# Antibody Fv design against a tail assembly chaperone

Target, a tail assembly chaperone: MTNILKQFDTVGASNQGAWLHLQLPDNGGPAYLDEAQKKPLRLKIKGPDSDEWTAFQRKAAKKNQDELEEDDNASVDADLFARMTLDTENIPDESGEGTRGKSYDELYQLYLDYKDIRIQALRFVLKRSNFTQPQQSG

Starting Fv, with heavy (HC) and light (LC) chains each numbered sequentially: VH: DVQLQESGPGLVKPSQSLSLTCSVTGYSITSGHYWSWIRQFPGNKLEWMGYIRYNGRTYFNPSLKSRFSITRDTSKNQFFLKLNSVTTEDTATYYCTRENSWLRLFEFWGQGTSVTVSS VL: DIQLTQTTSSLSASLGDRVTISCRASQDVTYLLNWYQQKPDGTVKLLIYYADLLQSGVPSRFTASGSGRDYSLAISNLEQEDIATYFCQQSDSRPLTFGGGTKLEIK

Modelled complex:
């Protein structure tokens, strides 16, 4: 019998992260590198009970916002999601001939340059059901 | 629980000043977020007027002429709207809100206070 | 400034119906589109944010979708308490702007 209390470990689920399958911006269809649809573009992102998200939420509400340019959220959000992204799958590098790794610098630049990807990450983390521990079917 | 409540006169004569108070409970206006005024004209049009931040900095809708100010009293946990030289076009229901500073949306609204500008 | 257009200003429906309310932005807002309910007494609540994320405490019969410039709110199994005016609002750029509203009446 699986201990049902594991379903309440939302911190563990958030720190393990979950895979976001990126959507194409024009139609919402899942993005792939190949026509056979065997190479999905994916980002593994920590959830809303992670340390990074929780610390950011406290800062966003209580301090440090007074030093930001009014509409310059891009660099702040890019930094946040670069810290929260655990892994990548099939994400092209700038040349398009290789793929990006999971280093902070590569991820920061990805989130900074591509607003659509950054907003998909944001919406993914905001939806708590993306980060629940799987329940065994009975 | 965060609550906001507007207060002020319901009737103001043209050319006078309109002064409104928003009283906030359940959250300190210096702890975070932006504290905004939104008004709703007859016919339902909503207009974001501006905010005062948790740190006291203000920002005003650039579409509006600078006939108003937003100030606060942190000791009373209140913020204020003052609109000078009102006309009948300033007749509206005025709402105070807590604007989530990061998400740019309005999570908590006061009940609204109706202001009529009339001779 | 980003203009939001709700072309239907008033809508009548019956209890139990499903209705859909549309909002079109003057430019791409990249899912940064929110929905509010204003009851007849003037009280306002956030319902849905960032295209389709349901605010805590809002019934699941409220759903939404959209991308780019075109967004919609759907209300299923209409109840008497759903009599309200519904507004969209964009979070993409300042000044933050609202649609003109769609008033829902139950006949």
């Amino acid at each position: 019998m699986t201990n049902i209390l594991k379903q309440f470990d939302t911190v563990g689920a958030s720190n393990q992260g979950a895979w976001l399958h990126l959507q194409l911006p024009d139609n919402g269809g899942p993005a792939y590198l190949d026509e056979a649809q065997k190479k999905p573009l994916r980002l593994k992102i920590k959830g809303p009970d992670s340390d990074e998200w929780t610390a950011f939420q406290r800062k966003a509400a209580k301090k440090n916002q007074d030093e930001l340019e009014e509409d310059d959220n891009a660099s702040v959000d890019a930094d946040l999601f670069a810290r929260m992204t655990l892994d990548t799958e099939n994400i092209p590098d700038e040349s398009g001939e290789g793929t990006r790794g999971k280093s902070y610098d590569e991820l920061y630049q990805l989130y900074l340059d591509y607003k659509d990807i950054r907003i998909q990450a944001l919406r993914f983390v905001l939806k708590r059901s993306n980060f629940t521990q799987p329940q065994q079917s009975g | 629980d965060v609550q906001l409540q507007e207060s002020g006169p319901g009737l103001v004569k043209p050319s006078q000043s309109l002064s409104l108070t928003c009283s906030v409970t359940g959250y300190s206006i210096t702890s975070g977020h932006y504290w905004s005024w939104i008004r709703q004209f007859p016919g339902n049009k909503l207009e974001w007027m501006g905010y005062i931040r948790y740190n006291g900095r203000t920002y005003f809708n650039p579409s509006l002429k600078s006939r108003f100010s937003i100030t606060r009293d942190t000791s009373k946990n209140q913020f204020f709207l003052k609109l000078n030289s009102v006309t009948t076009e300033d007749t509206a229901t005025y709402y105070c809100t807590r604007e989530n500073s990061w998400l740019r949306l309005f999570e908590f609204w006061g009940q609204g206070t109706s202001v009529t500008v009339s001779s | 400034d980003i203009q939001l257009t709700q072309t239907t200003s008033s809508l009548s429906a019956s209890l139990g119906d499903r209705v859909t309310i549309s909002c079109r932005a003057s430019q791409d807002v990249t899912y940064l589109l929110n929905w509010y309910q204003q009851k007849p007494d003037g009280t306002v609540k956030l319902l849905i944010y960032y295209a389709d994320l349901l605010q805590s405490g809002v019934p699941s019969r409220f759903t939404a979708s959209g991308s780019g410039r075109d967004y919609s709110l759907a209300i299923s199994n209409l109840e008497q308490e759903d009599i309200a005016t519904y507004f969209c609002q964009q979070s993409d750029s300042r000044p933050l702007t609202f649609g003109g509203g769609t008033k829902l009446e139950i006949k």

Every structure and binding outcome here is computed; nothing was measured.

## 1. HC W102N and LC A51E

HC W102N with LC A51E is predicted to be very harmful, leaving no reliable binding mode. In CDR-H3, HC W102 rests against target W53, F56, D77 and L122 and hydrogen-bonds to D77, while LC A51 only grazes target R123. Asparagine probably cannot cover this largely hydrophobic patch, though the glutamate may share the blame.

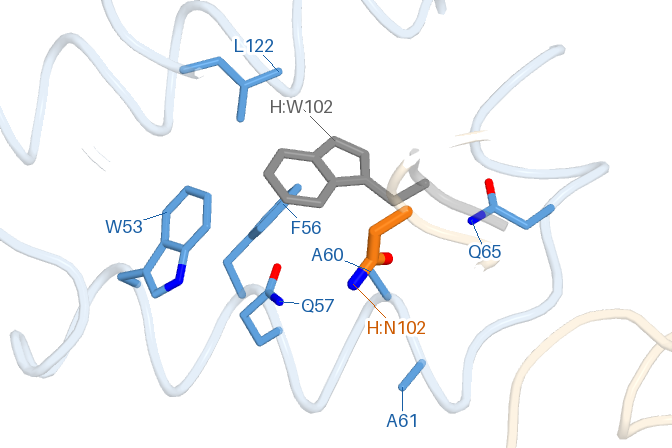
HC W102N near target W53, F56 and L122, with the old side chain gray, the new one orange and target residues blue. Here and below, any dashes link polar atoms that lie close in one sampled model; the discussion ignores those that don't recur across predictions.

## 2. HC G32E/R57L and LC Y31M

Combining HC G32E/R57L with LC Y31M gives a much poorer predicted binder that cannot be placed with certainty. Both HC positions are marginal contacts, whereas LC Y31, in CDR-L1, lies against target I119 and R123. Losing that ring is a plausible cause, but it is not tested alone here.

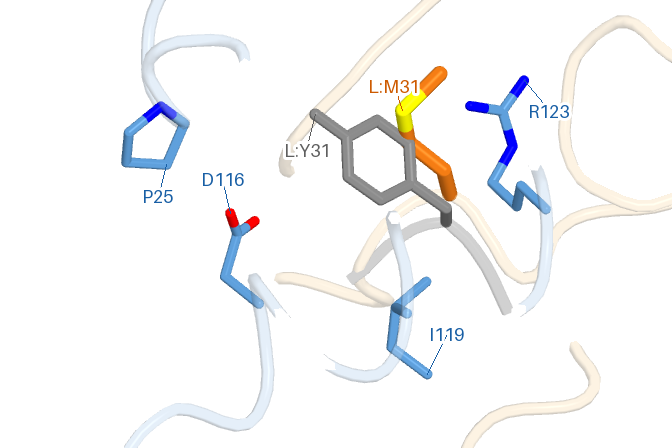
LC Y31M beside target D116, I119 and R123.

## 3. HC W102Y

HC W102Y is predicted to be helpful, and this variant becomes the incumbent. Tyrosine gives up target W53 but keeps F56, L122 and the hydrogen bond to D77. Elsewhere, LC Y31 gains a hydrogen bond to target D116 and contact with Q120, while HC H33 loses its packing against target A61. A smaller aromatic that still donates a hydrogen bond may let the Fv seat better.

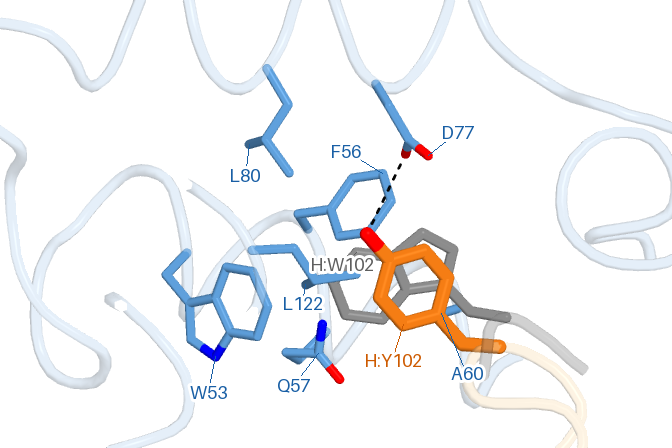
HC W102Y among target W53, F56, D77 and L122.

## 4. HC N55D/F106L and LC L32I

The predicted effect of HC N55D/F106L with LC L32I is positive, and all three edits carry forward. HC D55 loses the asparagine's hydrogen bond to target D66, HC 106 stays out of lasting contact, and LC I32 meets target I119 as leucine did. These changes do not explain the gain. It may be indirect, since LC Y31 adds a hydrogen bond to target Q120 and HC H33 settles back against target A61.

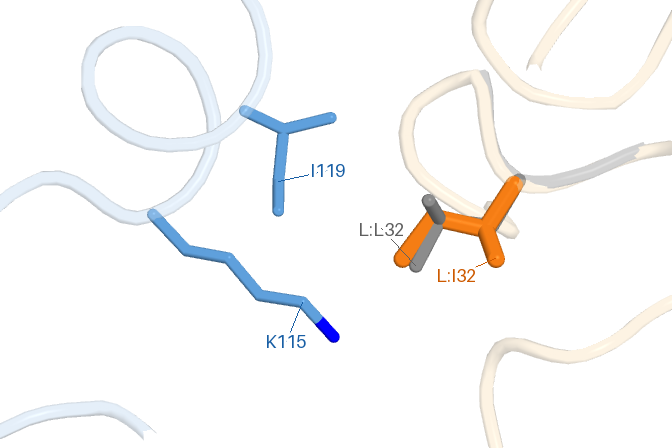
LC L32I next to target K115 and I119.

## 5. HC S31N/G32P

HC S31N/G32P is predicted to be roughly neutral, so the incumbent stays. Both original CDR-H1 residues merely brush target A61 and K62. Proline now sits against A61 and asparagine makes no lasting contact, while HC H33 and S101 lose hydrogen bonds to the target backbone at A61 and A60. Gain and loss may cancel.

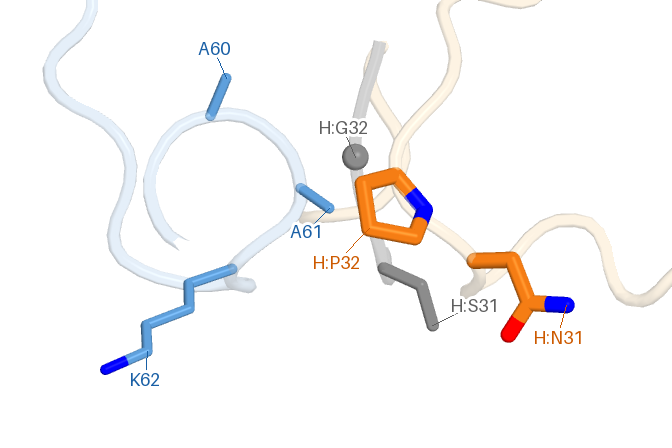
HC S31N/G32P alongside target A60, A61 and K62.

## 6. HC R104Y

With HC R104Y, predicted binding is essentially unchanged, and the edit is not kept. In the incumbent this CDR-H3 arginine only skims target D71, and tyrosine is similarly distant from E70, D71 and N73. The positive charge seems to contribute little at this stage, despite the acidic loop nearby.

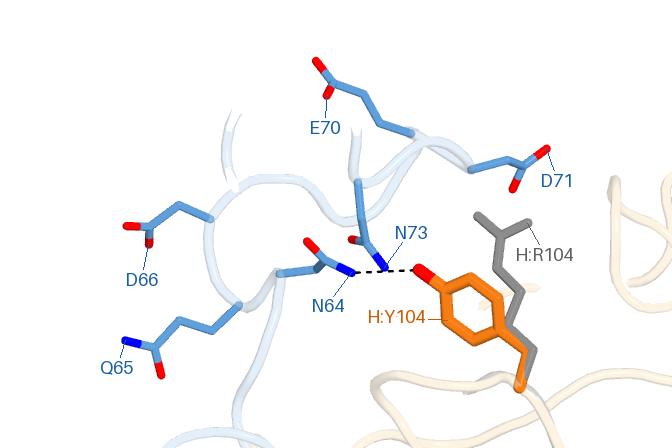
HC R104Y near target E70, D71 and N73.

## 7. HC H33V/R104H and LC Y50Q

HC H33V/R104H plus LC Y50Q has a strongly negative predicted effect, with no dependable complex. HC H33 had contacted target A61, and HC R104 was peripheral. In CDR-L2, LC Y50 had covered target I119, L122 and R123, a surface that glutamine would likely fill poorly. The edits' separate costs are unknown.

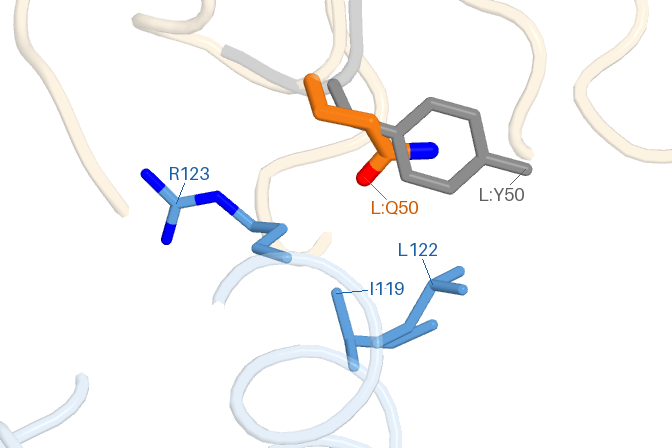
LC Y50Q facing target I119, L122 and R123.

## 8. HC G32Q and LC Y50E/L53F

Pairing HC G32Q with LC Y50E/L53F yields a far poorer predicted binder, again without a trustworthy pose. HC G32 was marginal, but LC Y50 and L53 together covered target I119, L122, R123, L126 and K127. Glutamate might seem to suit R123, yet it would put charge against hydrophobic neighbors. The bulkier phenylalanine could also interfere.

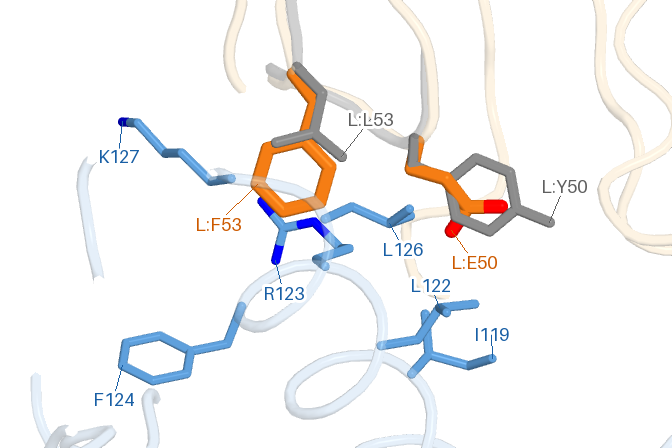
LC Y50E/L53F, laid onto the incumbent's pose, by target I119, L122, R123 and L126.

## 9. HC S31A and LC I32P/L53V

HC S31A with LC I32P/L53V is predicted to be severely harmful. The Fv moves, and the HC A31 backbone bonds to target Q109, outside the original site. LC P32 no longer holds target I119, LC V53 leaves target R123, L126 and K127, and LC T30 and Y31 lose their hold on target D116. Proline may distort CDR-L1 and valine may be too short, but neither is isolated.

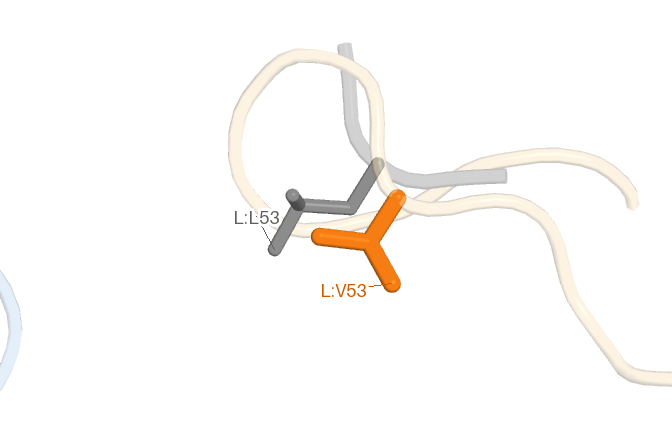
LC L53V, with the incumbent laid onto the variant's pose and no target residue near enough to draw.

## 10. HC Y54M and LC Y31I/D92A

The variant carrying HC Y54M and LC Y31I/D92A is a much poorer predicted binder, with no credible placement. It removes the HC Y54 hydrogen bond to the target K62 backbone, the LC Y31 bonds to target D116 and Q120, and the LC D92 salt bridge to target K115. The nonpolar side chains cannot replace these, so the damage may be cumulative.

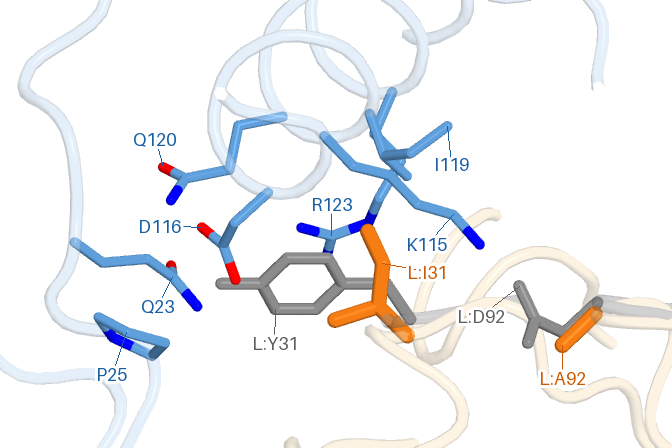
LC Y31I/D92A, laid onto the incumbent's pose, near target K115, D116 and Q120.

## 11. LC Y31D

On its own, LC Y31D is predicted to be harmful. Aspartate forms a salt bridge with target R123 but abandons D116, I119 and Q120, and neighboring LC T30 loses target D116 and I119 too. The new charge pair apparently cannot repay the loss of a ring that both spans the helix surface and hydrogen-bonds to it.

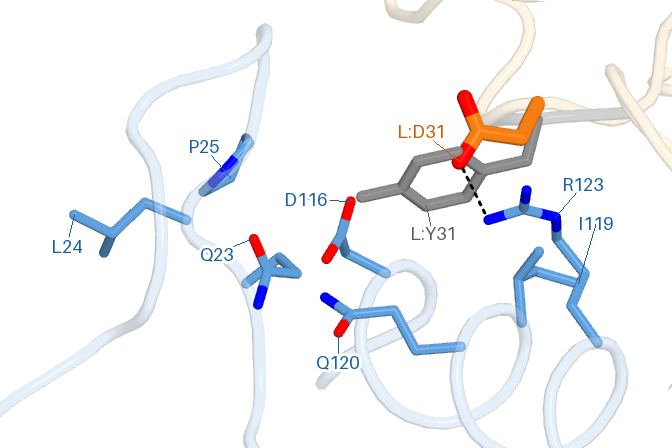
LC Y31D among target D116, I119, Q120 and R123.

## 12. LC Y50F

LC Y50F has a negative predicted effect. Phenylalanine keeps target I119, L122 and R123, retains the hydrogen bond from its own backbone to R123, and adds L126. However, the Fv reorients: HC H33 and S101 lose their bonds to target A61 and A60, and HC R104 approaches the like-charged target K115. The local contacts do not show why removing the hydroxyl does this.

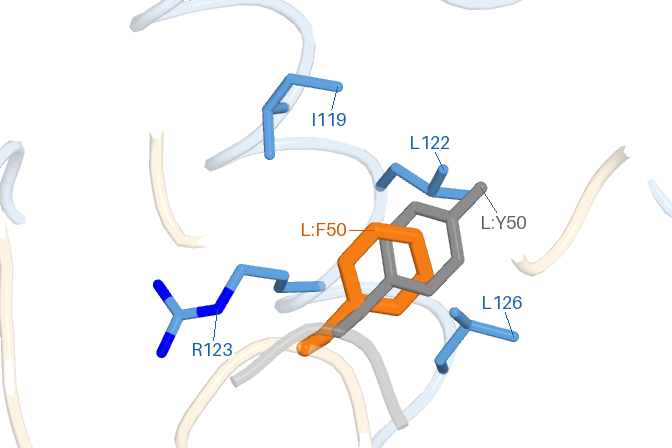
LC Y50F against target I119, L122, R123 and L126.

## 13. HC G32N/R53Y

HC G32N/R53Y makes a better predicted binder and becomes the incumbent. HC N32 stays peripheral. In CDR-H2, HC R53 had only grazed target N64, whereas tyrosine lies against K63 and L68 and hydrogen-bonds to the A61 backbone. HC Y34 and Y51 also close around target L68, and HC Y54 bonds to target A61 as HC H33 lets go. This aromatic cluster plausibly explains the gain, although the edits are not separated.

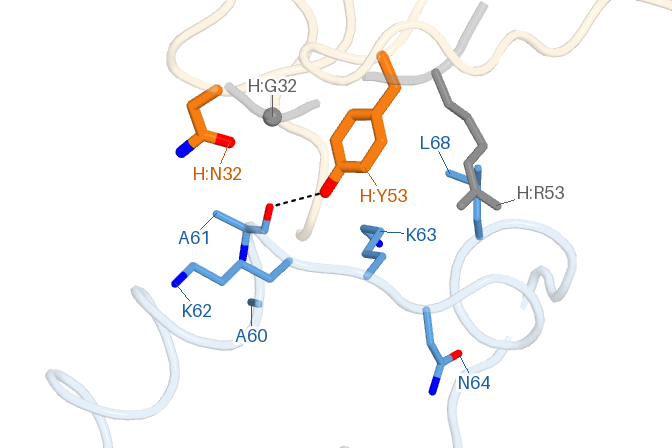
HC G32N/R53Y near target A61, K63 and L68.

## 14. HC N32L/R57Y

HC N32L/R57Y is predicted to be harmful. HC L32 gains contact with target K62. HC Y57 touches target Q65 and L68 but lacks the arginine's hydrogen bonds to Q65 and the K63 backbone, while HC Y51 loses target L68 and HC Y54 loses target A61. This loop may be better served by a flexible hydrogen-bond donor than by another ring, though the leucine could also contribute.

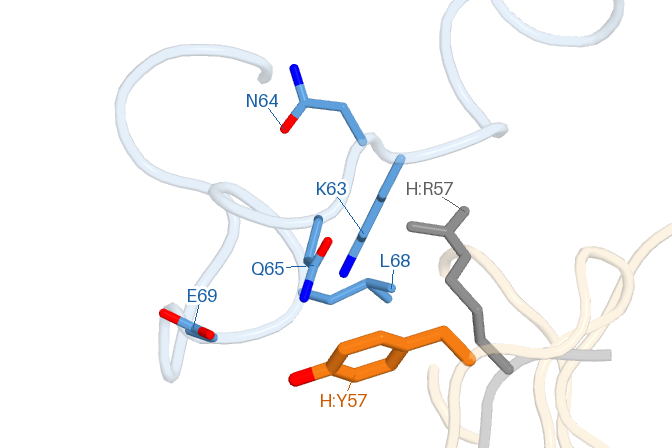
HC R57Y beside target K63, Q65 and L68.

## 15. HC Y34N and LC T30L/Y31D

For HC Y34N with LC T30L/Y31D, the predicted effect is strongly negative, and no reliable pose emerges. HC Y34 had helped enclose target L68, while LC T30 and Y31 had covered the helix from target K115 to R123. LC Y31D was already unfavorable alone, and disturbing both regions probably compounds the loss.

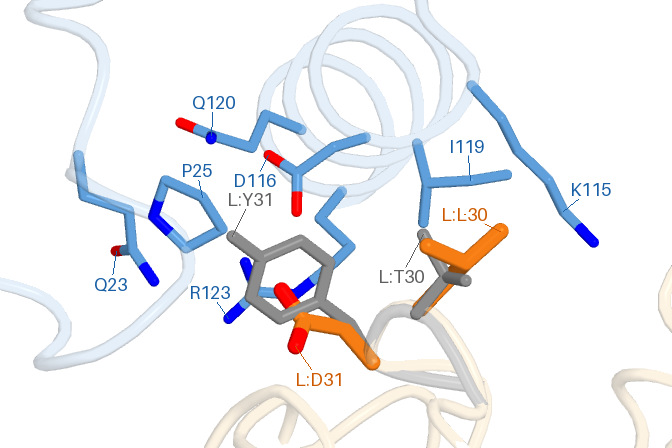
LC T30L/Y31D, laid onto the incumbent's pose, by target K115, D116, I119 and R123.

## 16. LC T30G

LC T30G is predicted to be very harmful. Threonine nestles against target K115, D116 and I119, whereas glycine scarcely reaches I119, and LC Y31 loses its bond to target D116. New hydrogen bonds from HC Y34 to target K63 and D71 do not compensate. Threonine likely both fills space and steadies CDR-L1.

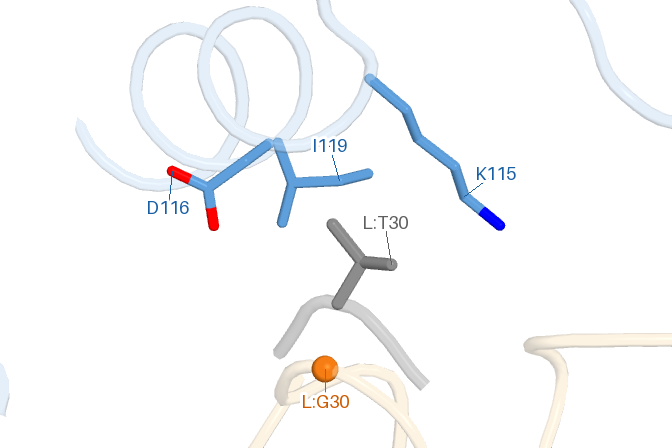
LC T30G next to target K115, D116 and I119.

## The best design and what the target favors

Variant 13, carrying HC G32N/R53Y/N55D/W102Y/F106L and LC L32I, is the best overall. It is a far better predicted binder than the start, with a confidently modelled interface.

Final sequence: VH: DVQLQESGPGLVKPSQSLSLTCSVTGYSITSNHYWSWIRQFPGNKLEWMGYIYYDGRTYFNPSLKSRFSITRDTSKNQFFLKLNSVTTEDTATYYCTRENSYLRLLEFWGQGTSVTVSS VL: DIQLTQTTSSLSASLGDRVTISCRASQDVTYILNWYQQKPDGTVKLLIYYADLLQSGVPSRFTASGSGRDYSLAISNLEQEDIATYFCQQSDSRPLTFGGGTKLEIK

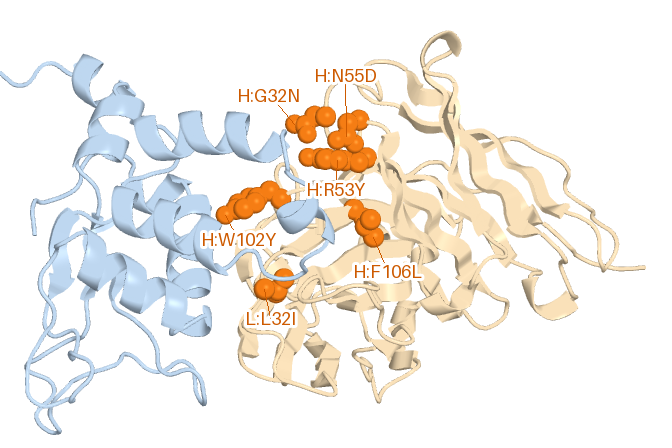
The final complex, with the target pale blue, the binder pale orange and side chains that differ from the start as orange spheres.

The predictions favor close coverage of the target helix from K115 to L126. The clearest preferences are threonine over glycine at LC 30, and tyrosine at both LC 31 and LC 50. LC I32, LC L53 and HC L103 add aliphatic contact, while LC D92 and D52 pair with target K115 and R123.

At target F56 and D77, the predictions favor an aromatic hydrogen-bond donor at HC 102, with tyrosine ahead of tryptophan. Around target A61 to L68, the best model uses tyrosines at HC 34, 51, 53 and 54, supported by hydrogen bonds from HC R57, though none of these is tested alone. LC R94 and HC R104 pair with target D71, but replacing the latter with tyrosine was predicted to be harmless in an earlier incumbent.

The predictions argue against shrinking LC T30, trading the LC Y31 ring for a salt bridge, or removing the LC Y50 hydroxyl. They also disfavor every tested combination that replaces an interface aromatic with a non-aromatic residue.